Nanobody mutations modelled against a bacterial VRR-NUC domain-containing protein

The target is a VRR-NUC domain-containing protein from Bacteria, possibly one domain of a longer chain.

Target sequence: MNGSSEKAIVGKILRFLNALPGCVARKRWGGGMGVAGDPDITGCLCGHHLEFEVKRPGEQPTVLQAKRLEEWRQAGAVVAVVTSVEEVRSILASEGLLEADGAETS

Starting nanobody, numbered sequentially along the chain: QVQLQESGGGLVQAGGSLRLSCAVSGITFSVLNMYWYRQAPGKQRELVAIIQINGITIYADSAKGRFTISRDNTKNTVYLQMDNLKPEDTAVYYCNALRRRRNYWGQGTQVTVSS

Predicted starting complex, target first:
């Protein structure tokens, strides 16, 4: 399936996020100075810290990746494992960060 | 108000099984990632399992292969099926959700595994 590689999915998500008003998102570089298992995408949307681990559909995060996501969640970030732009959209909507997607409840 | 209510804990012999439930009210359940944690006396609370709104499940090493997290959005309930229980699984088990920078915790349910 062309265009469904993890790298391609990361690119699509970054384009989506950086097109949102108030959002800056970057691919995390994992070369020699990176933290093993850290999420693929880091960003901020209207003051909300974002950390996303990207996988191809059907793939699971490693145990280390899951541990890193939980560290970020405990620090207050919006975290998730995602496989598509649509999953990112759904998670942001669930946090009330997408105005077009609906009403907030307390 | 948001309420998370665990149930299904109890005393069980090693090798046995328990199914924990967490009923959620006061908040839209279908948009919550749900977490199970546990805390043994004198130890820090530790992650056991996660189920995301997209259906992806994630397990701590101690749970992998023995525990299964699931959810039923029609019943606003998350479950933790625990099989092949060991004495080291003895703890209070908590369900948890994070929404808009607020952590919501249940009161916990005691699981005691005797040898």
């Amino acid at each position: 399936m062309n265009g469904s590689s993890e790298k391609a999915i990361v690119g699509k998500i970054l384009r989506f996020l950086n097109a949102l008003p108030g959002c800056v998102a970057r691919k995390r570089w994992g070369g020699g100075m990176g933290v093993a298992g850290d999420p693929d995408i880091t960003g901020c949307l209207c003051g909300h810290h974002l950390e996303f681990e990207v996988k191809r559909p059907g793939e699971q995060p490693t145990v280390l990746q899951a541990k890193r996501l939980e560290e970020w969640r405990q620090a207050g970030a919006v975290v998730a494992v995602v496989t598509s732009v649509e999953e990112v959209r759904s998670i942001l909507a669930s946090e009330g960060l997408l105005e077009a997607d609906g009403a907030e409840t307390s | 108000q948001v309420q998370l209510q665990e149930s299904g804990g109890g005393l069980v012999q090693a090798g046995g099984s328990l199914r924990l439930s967490c009923a959620v009210s006061g908040i839209t359940f279908s948009v919550l990632n749900m977490y199970w944690y546990r805390q043994a006396p004198g130890k820090q609370r530790e992650l056991v399992a996660i189920i995301q709104i997209n259906g992806i499940t994630i397990y701590a090493d101690s749970a992998k292969g023995r525990f299964t997290i699931s959810r039923d959005n029609t019943k606003n309930t998350v479950y933790l099926q625990m099989d092949n229980l060991k004495p080291e699984d003895t703890a209070v088990y908590y369900c948890n959700a994070l929404r808009r920078r607020r952590n919501y915790w249940g009161q916990g349910t005691q699981v005691t595994v005797s040898s």

The structures and the effects described here are all computed: each effect is a structure prediction model's judgement of the interface, and no experiment has confirmed any of them.

Round 1 places serine in place of Arg99 and leucine in place of Arg101, both in CDR3. With these two mutations, the binder is predicted to grip the target worse than the starting sequence, which remains the parent sequence. Arg99 hydrogen-bonds through its side chain to the backbone of the target's Ser94 and lies against Glu95, while Arg101 hydrogen-bonds to the backbone of Gly47. The variant has no reliably modelled pose, but neither new side chain carries a positive charge, which probably suits the acidic Glu95 less well.

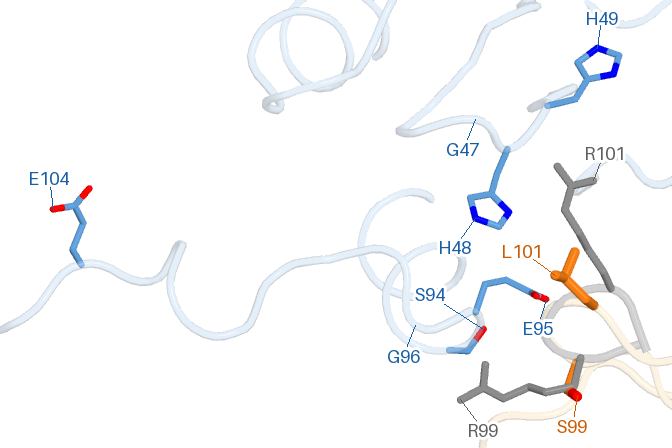
Serine in place of Arg99 and leucine in place of Arg101, with the old side chains in gray, the new ones in orange and target residues including Gly47, Ser94 and Glu95 in blue. These views use one predicted model apiece and draw its polar contacts as dashes; some don't hold up in repeat predictions, and the text doesn't count them.

Round 2 combines methionine in place of Ile50, in CDR2, with serine in place of Asn103, in CDR3. This is probably a worse binder by prediction, and the parent sequence is unchanged. Ile50 has no lasting contact with the target, and Asn103 only grazes the target's Arg73. With so little contact to lose and no dependable pose for the variant, the cause stays open.

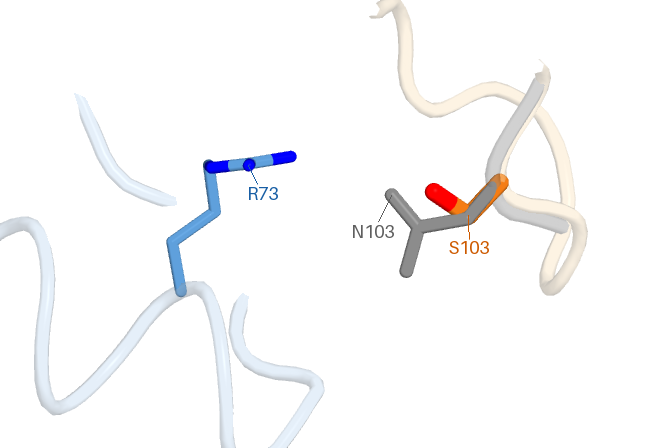
Serine in place of Asn103, laid onto the earlier design's pose, near the target's Arg73.

Round 3 introduces glutamine in place of Val31, in CDR1, and histidine in place of Arg100, in CDR3. Compared with the parent sequence, the pair is predicted to reduce affinity for the target, and it is not carried forward. Val31 rests against the target's Ser94, and Arg100 lightly touches Glu95 and Gly96. The new contacts cannot be modelled with confidence; one plausible factor is that histidine is a weaker positive partner than arginine beside Glu95.

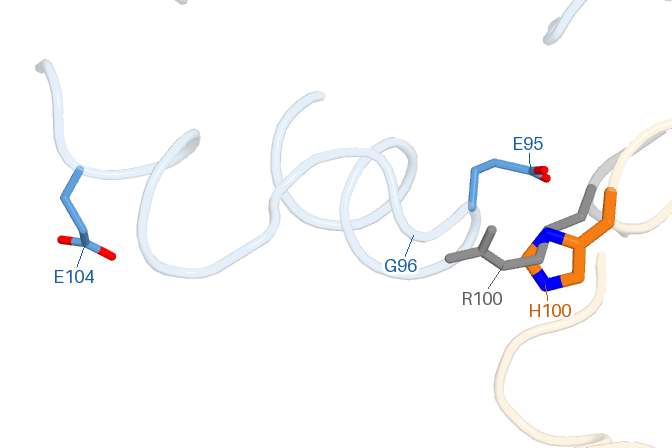
Histidine in place of Arg100, with the target's Glu95, Gly96 and Glu104.

Round 4 makes three mutations: threonine in place of Asn33 in CDR1, and serine in place of both Asn96 and Asn103 in CDR3. Predicted binding is up against the parent sequence, and all three are carried forward. The gain comes despite losses at the target's Arg73, where Asn96 gives up a hydrogen bond and the unchanged Tyr35 loses another. None of the three new side chains keeps a steady contact. Elsewhere, the binder's Ile58 now reaches the target's Val81, and Arg100 settles against Glu95. These shifts may contribute, but the round cannot say which mutation matters.

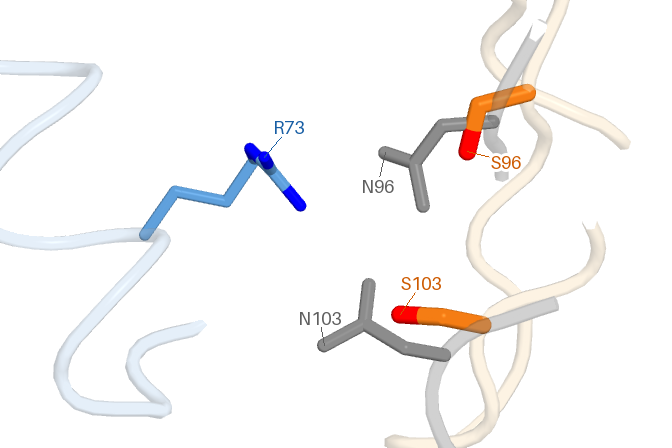
Serine in place of Asn96 and of Asn103, near the target's Arg73.

Round 5 tests a single mutation, valine in place of Phe29 in CDR1. It appears, in the model, to improve binding to the target, and it joins the parent sequence. Neither side chain has a steady contact with the target, so direct contacts do not explain the effect. Since nothing else changes, the predicted gain does belong to this mutation; a smaller hydrophobic side chain may simply suit the loop better.

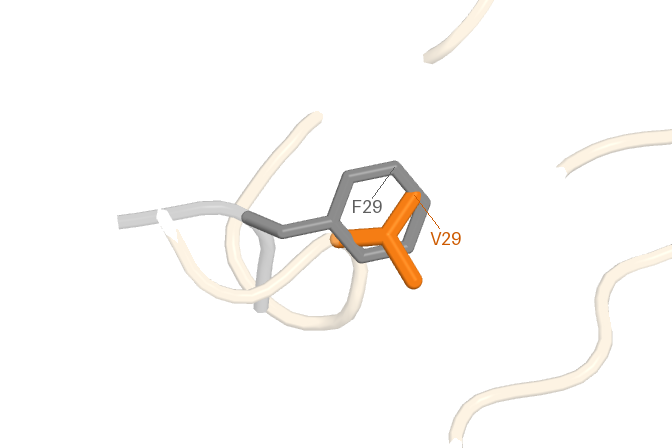
Valine in place of Phe29, with no target residue close enough to be drawn.

Round 6 pairs methionine in place of Ile50, in CDR2, with glutamate in place of Arg100, in CDR3. The pair is expected to lower affinity for the target, so the parent sequence stands. Ile50 only brushes the target's Glu70, and Met50 has no steady contact. Arg100 lies against Glu95, forms a backbone hydrogen bond to it and makes a salt bridge with Asp101. Glu100 still sits against Glu95 and Gly96, but the salt bridge is gone, and a negative charge among acidic residues is probably unfavorable.

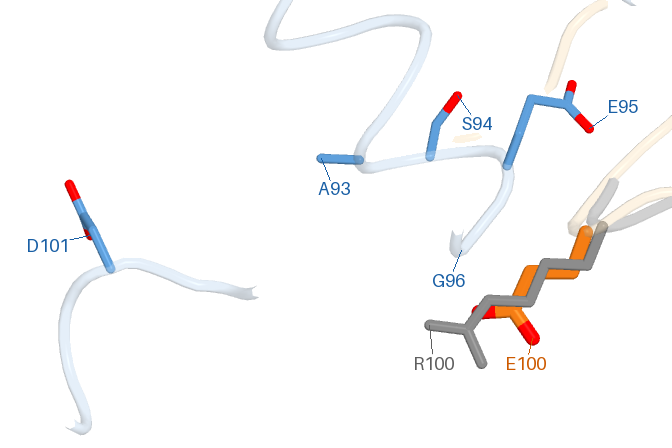
Glutamate in place of Arg100, with target residues including Glu95, Gly96 and Asp101.

Round 7 brings together serine in place of Thr28 and arginine in place of Val31, both in CDR1, and serine in place of Arg99, in CDR3. With this set, the binder is predicted to grip the target worse, and none of the three is kept. Thr28 is away from the target before and after. Val31 and Arg99 make only light contacts, with Ser94 and with Ser94 and Glu95 respectively, and their replacements make no steady ones. The loss of these touches may contribute, though the mutations are not separated.

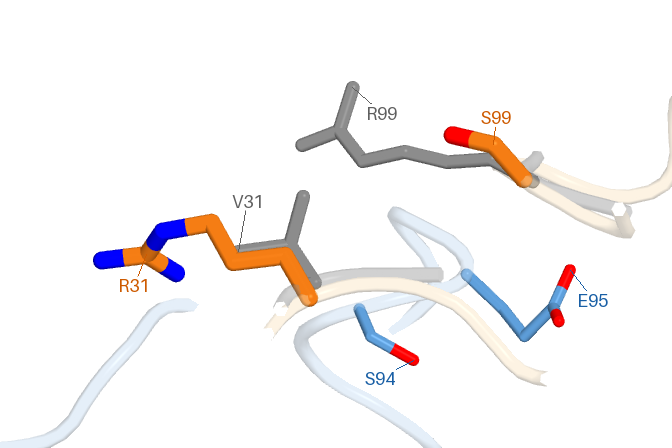
Serine in place of Arg99 and arginine in place of Val31, near the target's Ser94 and Glu95.

Round 8 places tryptophan in place of Asn54, in CDR2, and tyrosine in place of Arg101, in CDR3. This is probably a much worse binder by prediction, and the parent sequence is retained. Asn54 is closely engaged: its side chain hydrogen-bonds to the backbone of the target's Val81 and to Glu87, which it also lies against. Arg101 rests on His48. The variant's pose is unreliable, but bulky tryptophan lacks asparagine's small polar amide and probably cannot replace it here.

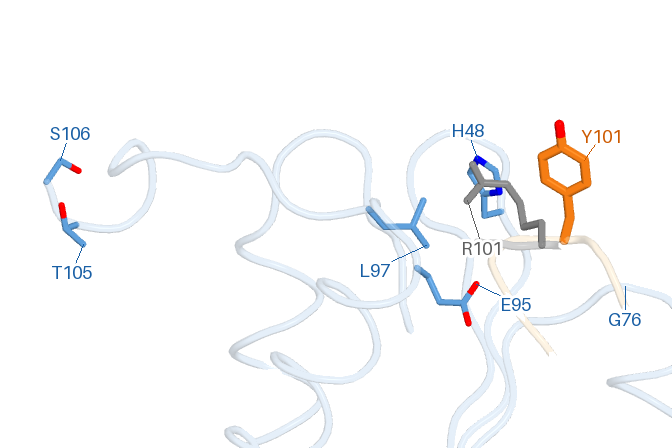
Tyrosine in place of Arg101, with target residues including His48, Glu95 and Leu97.

Round 9 changes two residues, with lysine in place of Tyr35 in CDR1 and phenylalanine in place of Ile56 in CDR2. Compared with the parent sequence, the pair is predicted to reduce affinity for the target by a large margin, and it is dropped. Tyr35 lies against the target's Arg73, and Ile56 against Val81. No trustworthy pose shows what follows, but lysine would bring a positive charge towards another positive charge at Arg73, a likely source of repulsion.

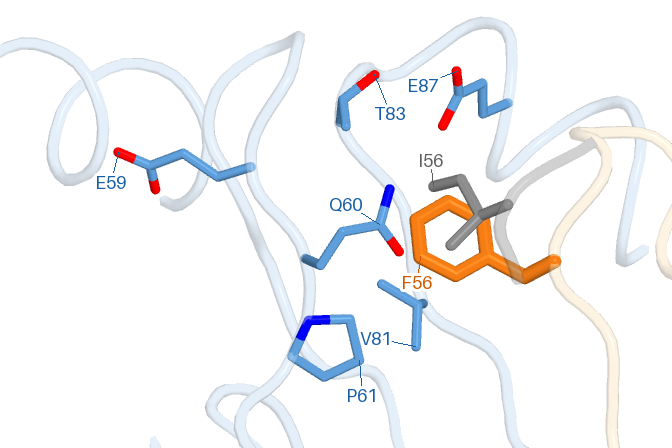
Phenylalanine in place of Ile56, with target residues including Pro61, Val81 and Glu87.

Round 10 tries aspartate in place of Ile53, in CDR2, and tyrosine in place of Arg99, in CDR3. Predicted binding is far down against the parent sequence, which is kept. Ile53 sits against the target's Ser90 and Ile91, while Arg99 has only slight contact with Ser94 and Glu95. The variant is not confidently placed. A charged aspartate is probably a poor substitute for a hydrophobic side chain next to Ile91.

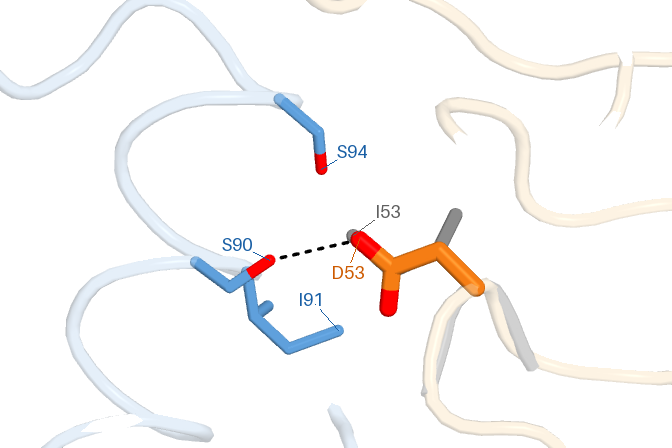
Aspartate in place of Ile53, with the target's Ser90, Ile91 and Ser94.

Round 11 returns to CDR2 with tyrosine in place of Ile53, alongside histidine in place of Arg101 in CDR3. The pair appears, in the model, to impair binding to the target severely, and the parent sequence does not change. Ile53 again starts against Ser90 and Ile91, and Arg101 against His48. The new pose is uncertain; tyrosine's larger, partly polar side chain may not fit where isoleucine does.

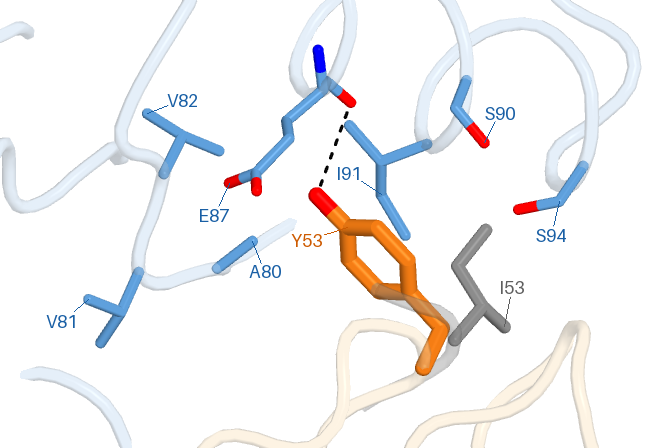
Tyrosine in place of Ile53, with target residues including Val81, Ser90 and Ile91.

Round 12 puts tyrosine in place of Asn54, in CDR2, and serine in place of Arg101, in CDR3. The pair is expected to lower affinity for the target strongly, and it is set aside. Asn54 still holds the backbone of Val81 and the side chain of Glu87 by hydrogen bonds, and Arg101 still rests on His48. Without a dependable pose the new contacts are unknown, but tyrosine is much larger than asparagine and has no amide, so those bonds are probably not reproduced.

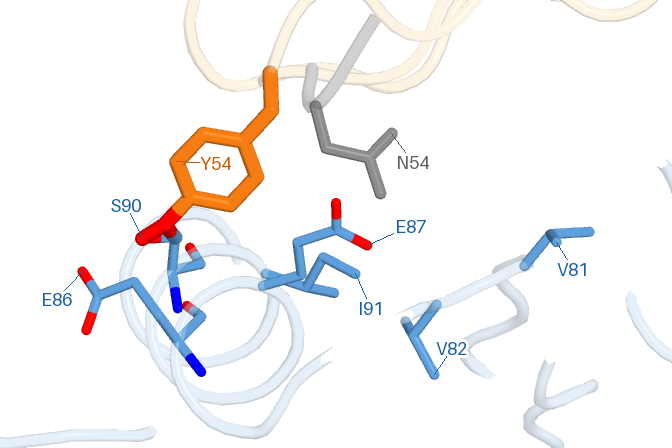
Tyrosine in place of Asn54, with target residues including Val81, Glu87 and Ile91.

Round 13 exchanges two leucines, with tyrosine in place of Leu32 in CDR1 and isoleucine in place of Leu98 in CDR3. With both, the binder is predicted to grip the target better, and both enter the parent sequence. Position 32 has no steady target contact before or after, and Ile98 keeps Leu98's place against Arg73. Around them, Arg99 now lies against Glu95 and Arg100 against Val78, while Arg101 leaves His48. The small rearrangement of CDR3 may help, but the two mutations cannot be told apart.

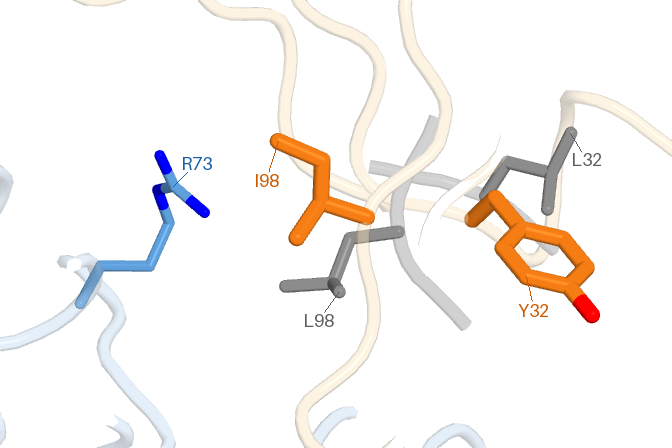
Isoleucine in place of Leu98 and tyrosine in place of Leu32, near the target's Arg73.

Round 14 alters leucine in place of Ile58 and histidine in place of Tyr59, both in CDR2, and tryptophan in place of Arg100, in CDR3. This is probably a far worse binder by prediction, and the parent sequence stays as it is. Yet the modelled contacts look well preserved. Leu58 keeps Pro61, Ala66 and Val81; His59 still grazes Ala66; Trp100 keeps His48, Val78 and the backbone hydrogen bond to Glu95, and its side chain adds one to the backbone of Gly76. Even Lys64 gains Val63. The contacts therefore do not explain the drop, though the loss of arginine's charge may be part of it.

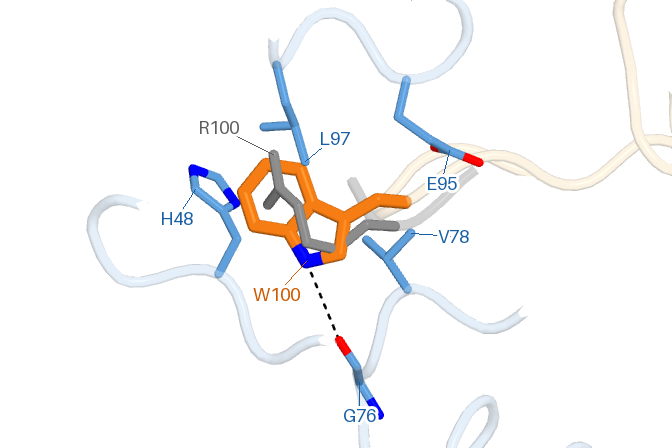
Tryptophan in place of Arg100, with target residues including His48, Val78 and Glu95.

Round 15 makes serine in place of Thr28, in CDR1, and serine in place of Arg99, in CDR3. Compared with the parent sequence, the pair is predicted to enhance affinity for the target, and both serines are carried forward. Position 28 stays clear of the target. Arg99 gives up a side-chain hydrogen bond to the backbone of Ser94 and its packing there, and Ser99 only skims Glu95. The lost contacts do not explain a gain, which suggests that Arg99's contacts are dispensable in this background.

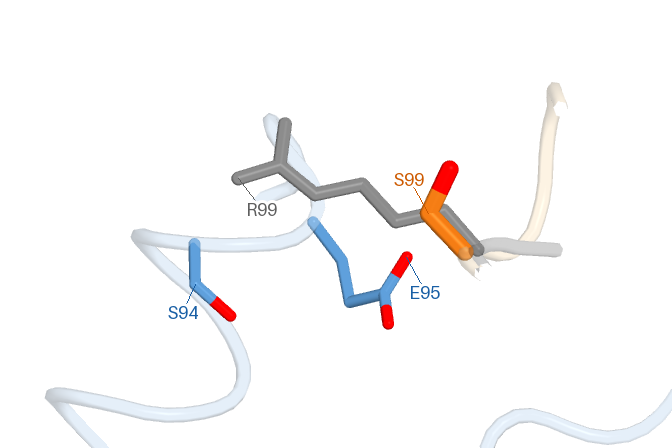
Serine in place of Arg99, with the target's Ser94 and Glu95.

Round 16 joins serine in place of Val31, in CDR1, to leucine in place of Ile58, in CDR2. Predicted binding is up against the parent sequence, and both mutations are kept. Ser31 touches Ser94 as lightly as Val31 does, and Leu58 covers the same Pro61, Ala66 and Val81 as Ile58. The contacts show no clear reason for the gain, but leucine preserves the hydrophobic character this patch seems to favor.

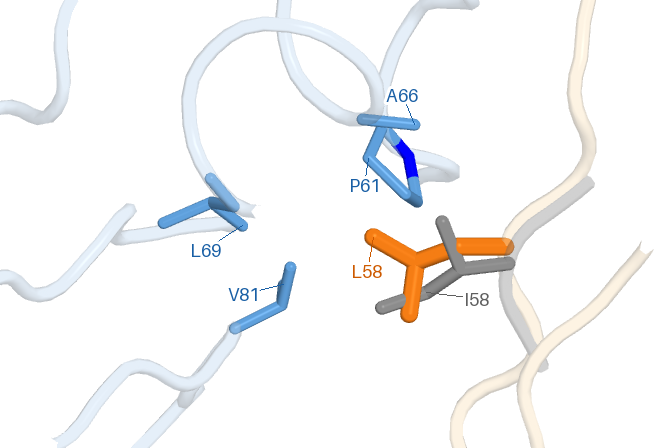
Leucine in place of Ile58, with the target's Pro61, Ala66, Leu69 and Val81.

Round 17 sets tyrosine in place of Thr57, in CDR2, beside glutamine in place of Arg100, in CDR3. The pair appears, in the model, to impair binding to the target, and it is not adopted. Position 57 grazes Gln60 and Pro61 either way. Arg100 lies against His48, Val78, Glu95 and Leu97, and its backbone and side chain both hydrogen-bond to Glu95, the side chain to that residue's backbone. Gln100 keeps the backbone bond, Val78 and Glu95, and gains a bond to the backbone of Gly76, but loses the rest. Its shorter, uncharged side chain is a likely handicap beside Glu95.

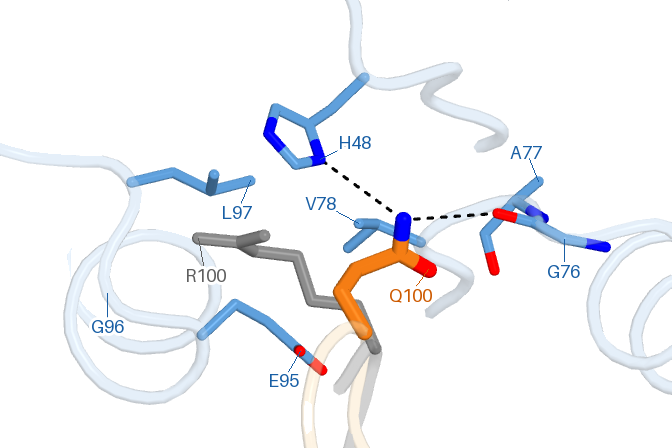
Glutamine in place of Arg100, with target residues including His48, Val78, Glu95 and Leu97.

Round 18 places arginine in place of Tyr35, in CDR1, and leucine in place of Asn54, in CDR2. The pair is expected to lower affinity for the target by a wide margin, and it is rejected. Tyr35 lies against Arg73, and Asn54 bonds to Val81's backbone and to Glu87. The variant has no reliable pose, but leucine's side chain cannot hydrogen-bond, and arginine would set like charges together at Arg73; either could contribute.

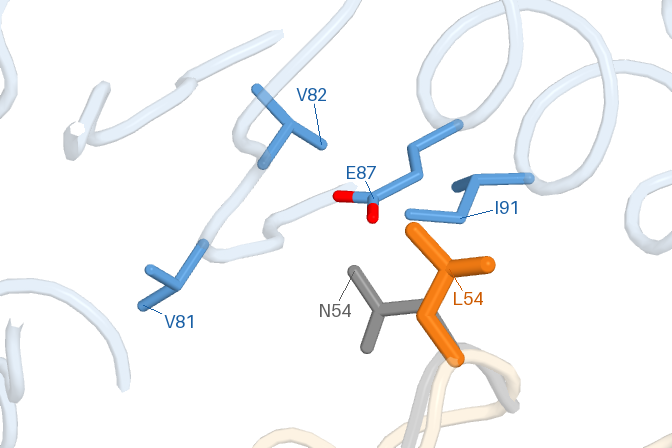
Leucine in place of Asn54, laid onto the earlier design's pose, with the target's Val81, Val82, Glu87 and Ile91.

The parent sequence left by round 16 is thus the best of the series, and it is predicted to bind far better than the starting nanobody.

Final nanobody: QVQLQESGGGLVQAGGSLRLSCAVSGISVSSYTMYWYRQAPGKQRELVAIIQINGITLYADSAKGRFTISRDNTKNTVYLQMDNLKPEDTAVYYCSAISRRRSYWGQGTQVTVSS

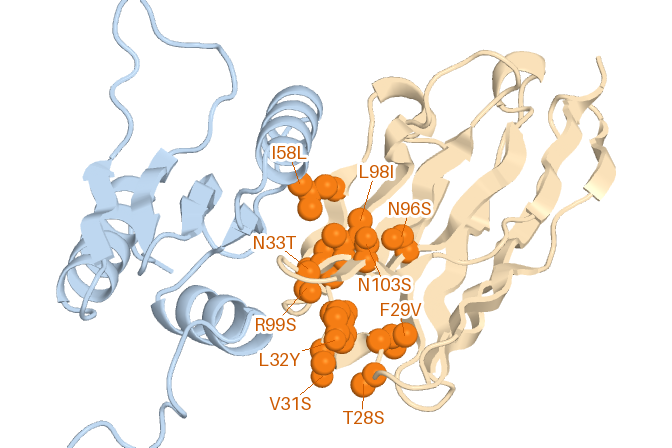
The whole final complex, with the target in pale blue, the binder in pale orange and the side chains that differ from the start shown as orange spheres.

Taken together, the predictions favor a binder that holds this target mainly through CDR2, with support from CDR1, CDR3 and the framework. Position 54 calls for a small polar side chain: asparagine bonds to Val81's backbone and to Glu87, and tryptophan, tyrosine and leucine all fall in rounds with large losses. Position 53 favors a hydrophobic isoleucine against Ser90 and Ile91, with aspartate and tyrosine best avoided. Position 58 accepts isoleucine or leucine over Pro61, Ala66 and Val81, and Ile56 lies against Pro61 and Val81. Gln52, never varied, bonds to Val81's backbone.

At Arg73, an aromatic, uncharged Tyr35 looks preferable to lysine or arginine, and position 98 tolerates leucine or isoleucine. Near Glu95, arginine is the favored residue at position 100, since histidine, glutamate, tryptophan and glutamine all appear in weaker variants. The evidence at position 99 is mixed: serine features in both losing rounds and a winning one, so its value probably depends on its companions. Position 31 seems to take serine better than glutamine or arginine. Every one of these comparisons involves mutations made together, so they are leads rather than rules. Only valine at position 29 is tested alone, and its predicted benefit, without any target contact, is a reminder that residues away from the interface can matter too.